Client: What chemical problem does this site on the DUF6916 family protein from Sphingorhabdus sp. pose for a minibinder?

The target sequence is: MSDSEIPFRPMLLEEFTPLLGRVFSADCEPKAAEISLVEAYPLRENAYANRPPFMLIFHSSPEVFLVEGVYVLRCANWGPDRIAIAPIMAPANGMPGQYYQAVFS

The starting binder is: GKLIGFVKLSDGSAYFIVLDDDGKFRFYFAEEFYGRIPEDRTFLAEVDNDEEEALRKFKEIVYDNVGDEDIVSAIYQLEYVERLLEELKASR

Backbone model:
Amino acid sequence: MSDSEIPFRPMLLEEFTPLLGRVFSADCEPKAAEISLVEAYPLRENAYANRPPFMLIFHSSPEVFLVEGVYVLRCANWGPDRIAIAPIMAPANGMPGQYYQAVFS
Amino acid sequence: GKLIGFVKLSDGSAYFIVLDDDGKFRFYFAEEFYGRIPEDRTFLAEVDNDEEEALRKFKEIVYDNVGDEDIVSAIYQLEYVERLLEELKASR
Repeated sequence: MSDSEIPFRPMLLEEFTPLLGRVFSADCEPKAAEISLVEAYPLRENAYANRPPFMLIFHSSPEVFLVEGVYVLRCANWGPDRIAIAPIMAPANGMPGQYYQAVFS
Repeated sequence: GKLIGFVKLSDGSAYFIVLDDDGKFRFYFAEEFYGRIPEDRTFLAEVDNDEEEALRKFKEIVYDNVGDEDIVSAIYQLEYVERLLEELKASR
């Protein structure tokens, strides 16, 4: 399925908790980047949220750098699906490398 | 100083917090932000070494200056900044 034909779909936190620790492939040039799902947790409700919001945090080795954008991600039997990610600060006690968030609201 | 956290806007600018060597939290704006303390930055405020006061001040700065197009993203970025400040406090 081409990138332009992958539809937006609602996603649930529960899809991702079994994938904690797993490596996702992010489609990009010249070759796919590998990022690992290191955290998945609910966020606080607020007046702007359309549904119960949640957060995914991904980690990559230092030589991988993804700019903010929408990527097609794949992991085992999950995906391909479109997920918007953005670089974030490393959490305390985190492994060296680059960290990214995906916010669902 | 050490970059503690940031809120990045859709136009590429950001508001960010630095913990300086004198122990104060300082708040800045930059027109271009790439995840490191930029040389071209505007000082906005400072507070003493108190993570709770720093969070309160940073929320104030962000909510006072961030427009409708960025406010939802800013809210979630501030939740992550809150976590980073809580972790910093716990480590001291």

Consultant: The binder has to cover nonpolar side chains, many on loops, while satisfying the charges and backbone groups between them. Every structure and binding effect described here is computed rather than measured.

The binder's second helix makes most of the contacts. Its I71, V72 and I75 gather around target Y48, and its Y76 lies against target L43, P53, V103 and S105. Binder E82 and R83 form salt bridges with target R44 and E39, respectively. Target M89 meets Y80 and L84 from that helix, plus L3 and F6 from the binder's first strand.

Client: What do the binder edits F25Y, F29Y and G67D do?

Consultant: They are predicted to destabilize the complex severely, so the starting design stays. Binder F25 and F29, in the third strand, and G67, in a loop, have no lasting contact with the target, and the candidate has no reliable bound arrangement. The contacts don't explain the loss.

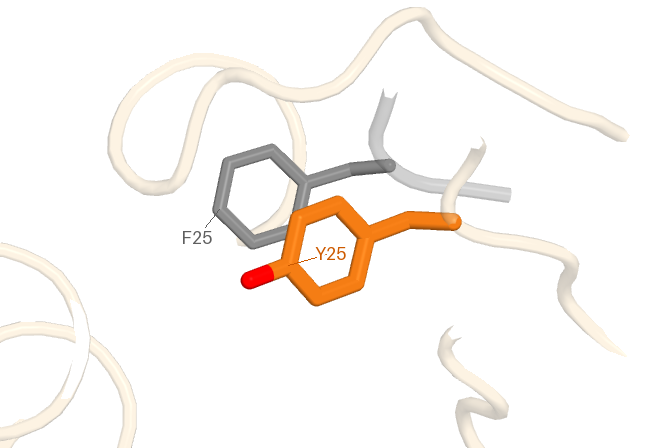
Binder edit F25Y has no target residue near enough to draw; close-ups show old side chains in gray, new ones in orange and target residues in blue. In every panel, a dashed line is a polar contact in that particular model; the text follows the consensus of the predictions, so the two can differ.

Client: How about I4K, E79Y and L84A?

Consultant: Predicted affinity decreases sharply. Beforehand, binder I4 grazes target M89, binder L84 rests on it, and binder E79 lies against target R44 and hydrogen-bonds to its backbone. The candidate's placement is uncertain. Losing a carboxylate and thinning the nonpolar cover of the methionine could both contribute.

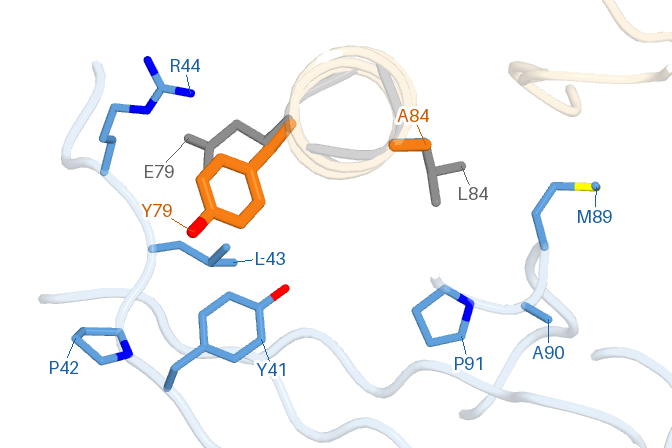
L84A and E79Y are overlaid on the earlier design's pose, near target Y41, L43, R44 and M89.

Client: And I71L?

Consultant: It is predicted to boost binding greatly, and this candidate becomes the best design so far. Both isoleucine and leucine at this second-helix position touch target Y48, while binder E79 gains a contact with target L43. Leucine branches farther from the backbone and generally suits helices better, so it may seat the helix more comfortably against the aromatic ring.

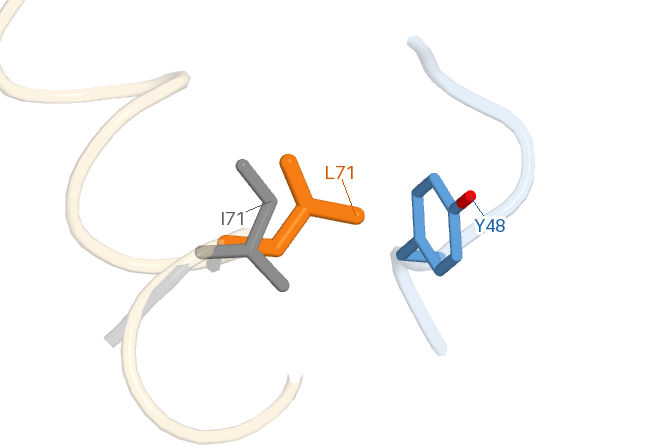
I71L is shown beside target Y48.

Client: What happens on adding F16Y, F25Y and G67S?

Consultant: That set is expected to hurt badly and is dropped. These binder positions, in the second strand, third strand and a loop, hold no steady contact with the target before or after. An effect on the binder's own fold is possible, but the interface offers no explanation.

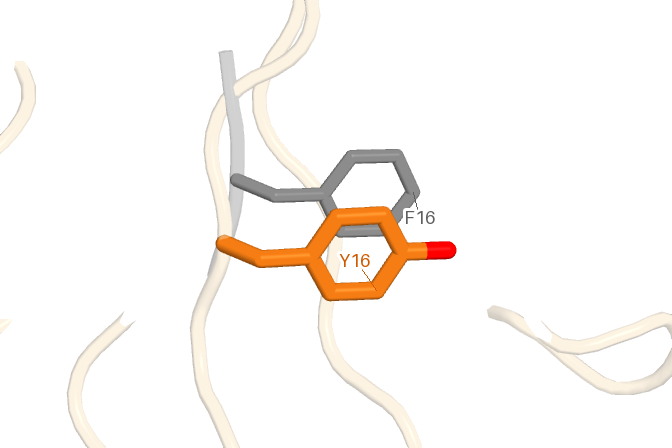
F16Y is shown with no target residue in drawing range.

Client: What does F6Y do by itself?

Consultant: Predicted affinity decreases steeply. Binder F6 leans on target M89 from the first strand, and with tyrosine there the binder cannot be placed with confidence. The edit adds only a hydroxyl, and the contacts don't reveal why this candidate fares so poorly.

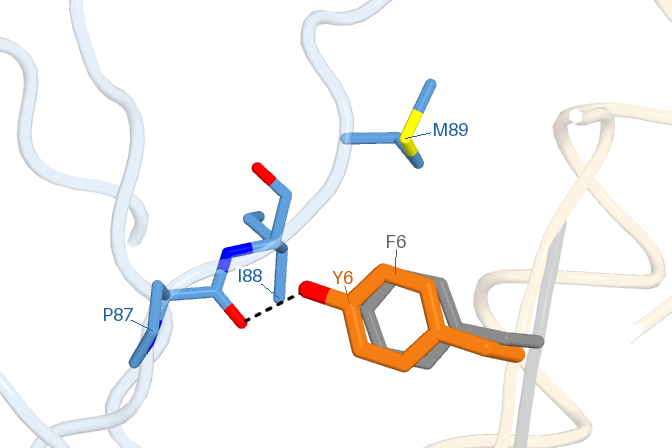
F6Y appears with target P87, I88 and M89.

Client: What about I75P, Y76A and E79K?

Consultant: Together they are predicted to diminish binding drastically. Binder I75 touches target Y48, Y76 covers the patch around target L43 and hydrogen-bonds to target N46, and E79 bonds to the backbone of target R44. No dependable pose emerges afterward. Each edit is a plausible cause: proline disrupts helices, alanine removes the ring, and lysine brings positive charge toward an arginine.

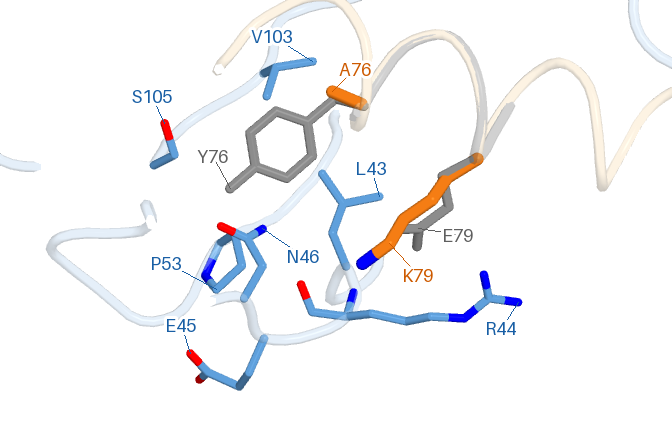
Y76A and E79K are superimposed on the earlier design's pose, with target L43, R44, N46, P53, V103 and S105.

Client: How do Y76M, Y80E and L84I fare?

Consultant: They are predicted to destabilize the complex greatly, leaving its geometry unresolved. Binder Y76 loses the ring and hydroxyl it offers the target. Binder Y80, which lies on target I88 and M89 and hydrogen-bonds to the latter's backbone, becomes an acid, probably a poor match for those greasy side chains. Binder L84 also changes shape beside target M89, so the blame can't be assigned.

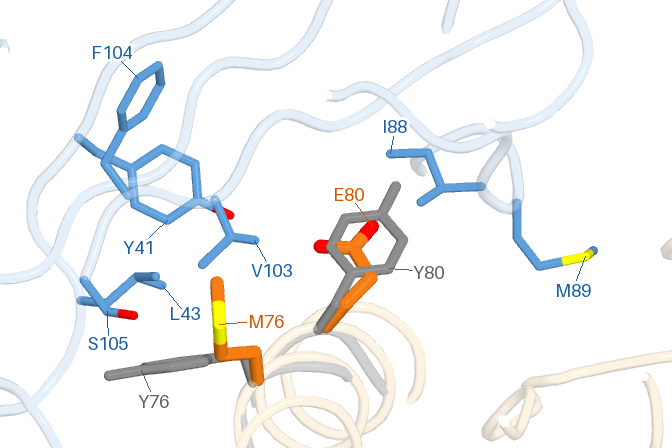
Y76M and Y80E are laid over the earlier design's pose, near target L43, I88, M89 and V103.

Client: And F6Y with R36E and D40E?

Consultant: Predicted affinity increases, and all three join I71L in the best design so far. Binder Y6 rests on target M89 as phenylalanine does, while binder loop positions 36 and 40 make no persistent target contact in either form. Since F6Y alone is expected to hurt, its effect seems to depend on the loop edits, though the contacts don't show how.

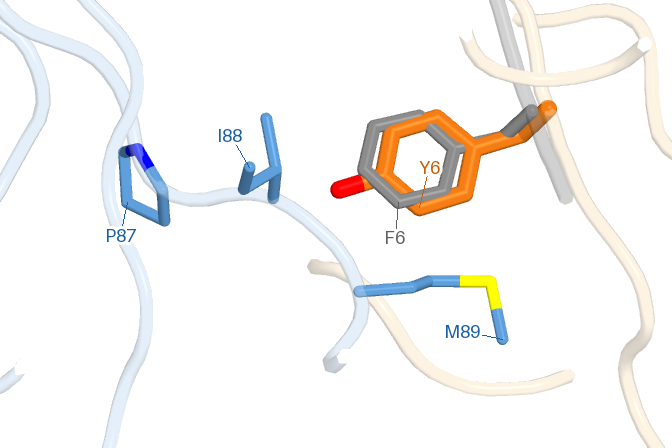
F6Y is drawn next to target P87, I88 and M89.

Client: What comes of F16Y, D64N and G67S?

Consultant: This combination is predicted to diminish binding severely. None of the original residues, including binder D64 in the first helix, steadily engages the target, and the candidate lacks a trustworthy pose. F16Y and G67S recur from an earlier losing candidate, which makes them suspects, but neither is isolated.

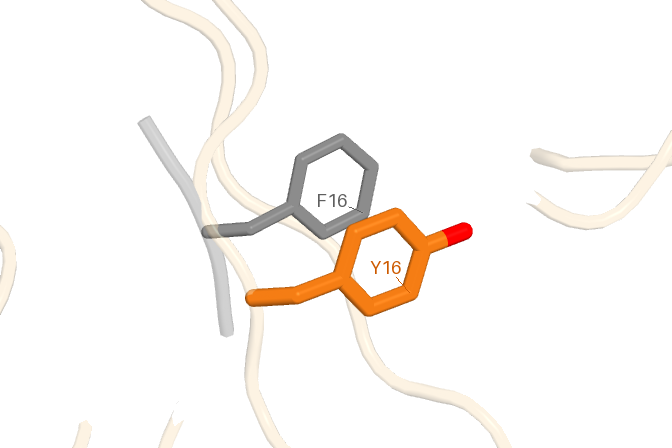
F16Y is pictured without target residues, none being close enough.

Client: What is the effect of G1M?

Consultant: It is expected to hurt a great deal. The binder's first residue sits in a loop with no regular target contact, and with methionine there the docking becomes uncertain. No direct contact accounts for this.

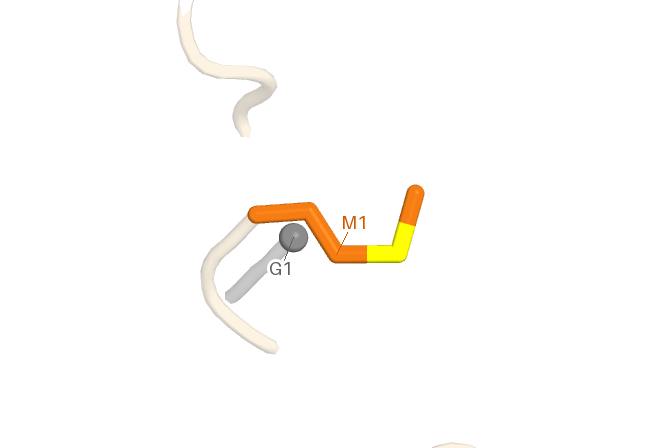
G1M is shown with no target residue close enough to include.

Client: How about I4Y, S73K and I75S?

Consultant: Predicted affinity decreases markedly. Serine at binder position 75 loses isoleucine's contact with target Y48, and position 73 stays out of steady contact. Binder Y4 now presses on target M89, which I4 only brushes.

The first strand also changes partners. Binder L3 and Y6 leave target M89, binder K2 meets it, and binder Y6 and K8 reach target P87 and E68, respectively. Binder K59 moves away from the like charge of target R44. The lost helix contact and rearranged strand may outweigh any gains.

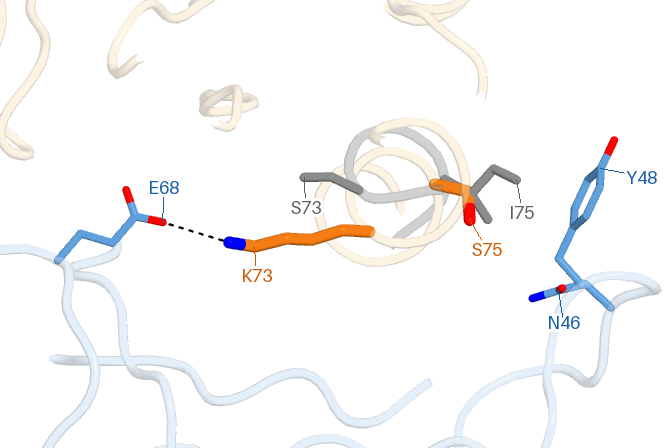
I75S and S73K appear with target N46, Y48 and E68.

Client: What do L3F, L71T and Y80W do?

Consultant: They are predicted to destabilize the complex substantially. In the best design so far, binder L3 touches target M89, L71 touches target Y48, and Y80 lies on target I88 while bonding to the M89 backbone. The new contacts can't be read reliably. The larger rings may crowd the methionine's loop, and threonine offers the target tyrosine less nonpolar surface.

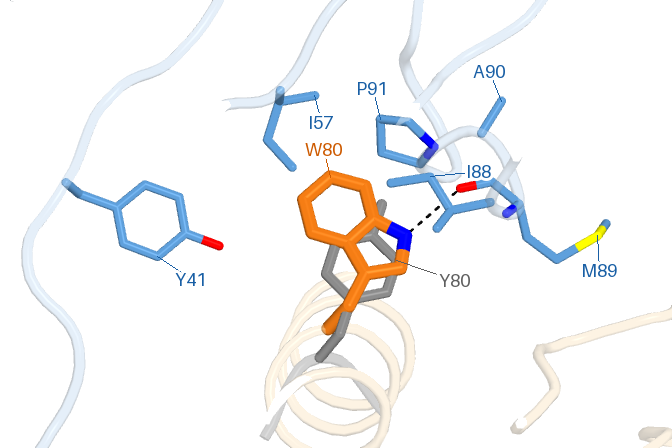
Y80W is shown among target Y41, I57, I88 and M89.

Client: And A54V, K59E and D64N?

Consultant: These are predicted to boost binding, and all three are carried forward. They lie in the binder's first helix, and none of the new side chains contacts the target steadily. Binder K59 sits near target R44, so replacing it with glutamate may relieve repulsion, though no candidate separates that edit from the others. Binder Y76 also gains a hydrogen bond to target S105.

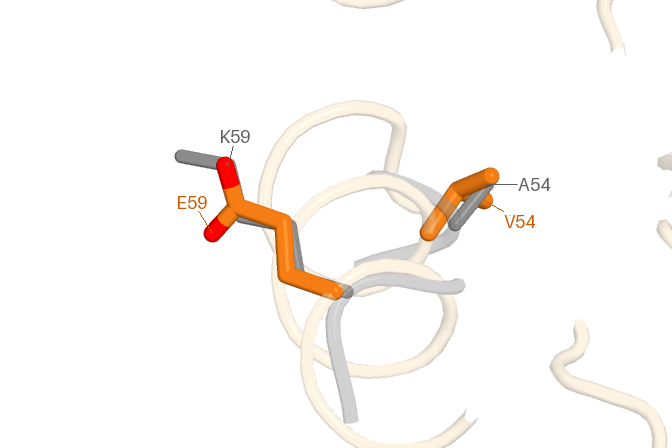
K59E and A54V are displayed with no target residue near enough to draw.

Client: What happens with Y63L, E79Q and Y80R?

Consultant: Predicted affinity decreases heavily, and no convincing pose remains. Binder Y63, in the first helix, has no stable target contact, but E79 meets target L43 and R44, and Y80 meets target I88 and the M89 backbone. Removing a negative charge beside the arginine and adding a positive one by the isoleucine may both be costly.

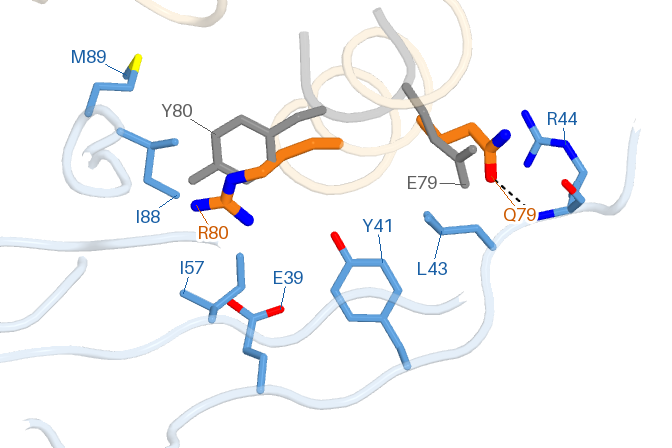
Y80R and E79Q are drawn with target E39, Y41, L43, R44, I88 and M89.

Client: How do L3A, E79L and L84H compare?

Consultant: They are expected to hurt severely. Binder L3 and L84 both flank target M89, where alanine would offer less surface and histidine more polarity. Leucine's side chain cannot reproduce the hydrogen bond from binder E79 to the backbone of target R44. These are only possible causes, since the candidate's position is unclear.

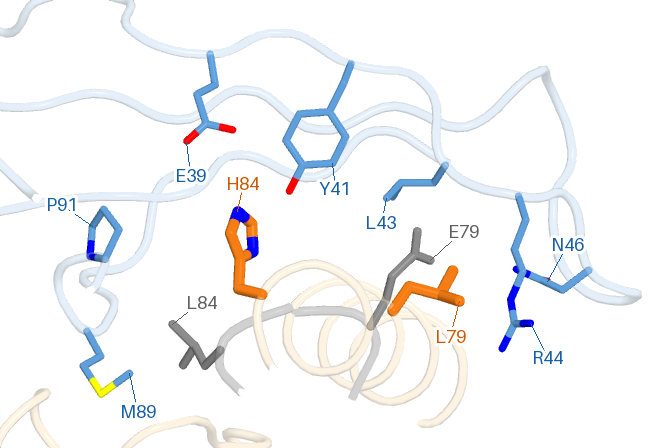
E79L and L84H appear near target L43, R44, M89 and P91.

Client: What about L3P?

Consultant: It is predicted to diminish binding sharply. Binder L3 lies against target M89, whereas the proline candidate has no credible placement. Proline shortens the side chain's reach and lacks the backbone NH used in strand pairing, so either lost packing or a disturbed strand could be responsible.

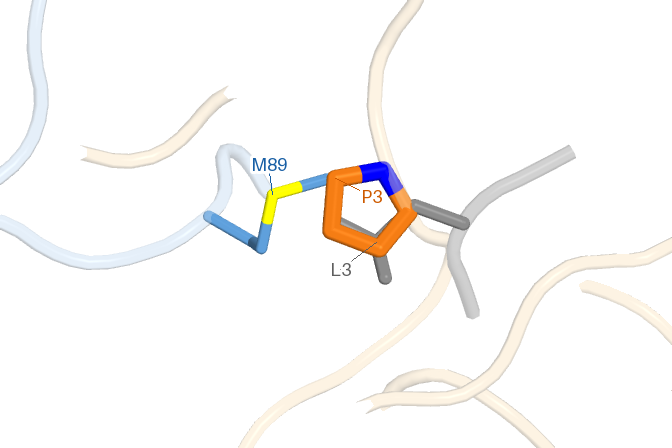
L3P is shown beside target M89.

Client: Which design is best overall?

Consultant: The one carrying F6Y, R36E, D40E, A54V, K59E, D64N and I71L. Its predicted affinity increases greatly over the start, and its interface is modelled with confidence.

Its sequence is: GKLIGYVKLSDGSAYFIVLDDDGKFRFYFAEEFYGEIPEERTFLAEVDNDEEEVLRKFEEIVYNNVGDEDLVSAIYQLEYVERLLEELKASR

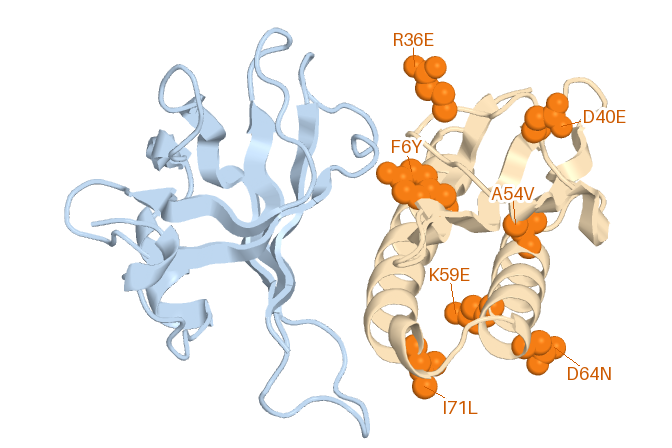
The whole final complex shows the target in pale blue and the binder in pale orange, with side chains that differ from the start as orange spheres.

Client: So what does this target want from a binder?

Consultant: The predictions favor a helix that combines nonpolar packing with well-placed polar groups. Binder L71, V72 and I75 give target Y48 an aliphatic surface, and leucine at 71 is the only gain traced to a single edit. Binder Y76 and Y80 each provide a ring and hydrogen bonding, the first around target L43, N46 and S105, the second at target I88 and the M89 backbone. Binder L3, Y6 and L84 supply nonpolar cover for the M89 side chain.

Among the polar contacts, the favored design has the acids E79 and E82 at target R44, the basic R83 at target E39 and Y41, and E87 at the backbone of target A92. Of these, only E79 is ever edited, so the others rest on modelled contacts alone.

The predictions disfavor proline at binder position 3. Less certainly, because those edits come in groups, they disfavor replacing the interface helix's tyrosines or E79, shrinking the cover of target Y48 and M89, and placing positive charge near target R44. They also favor judging each edit in its full sequence, since positions away from the interface can change the outcome.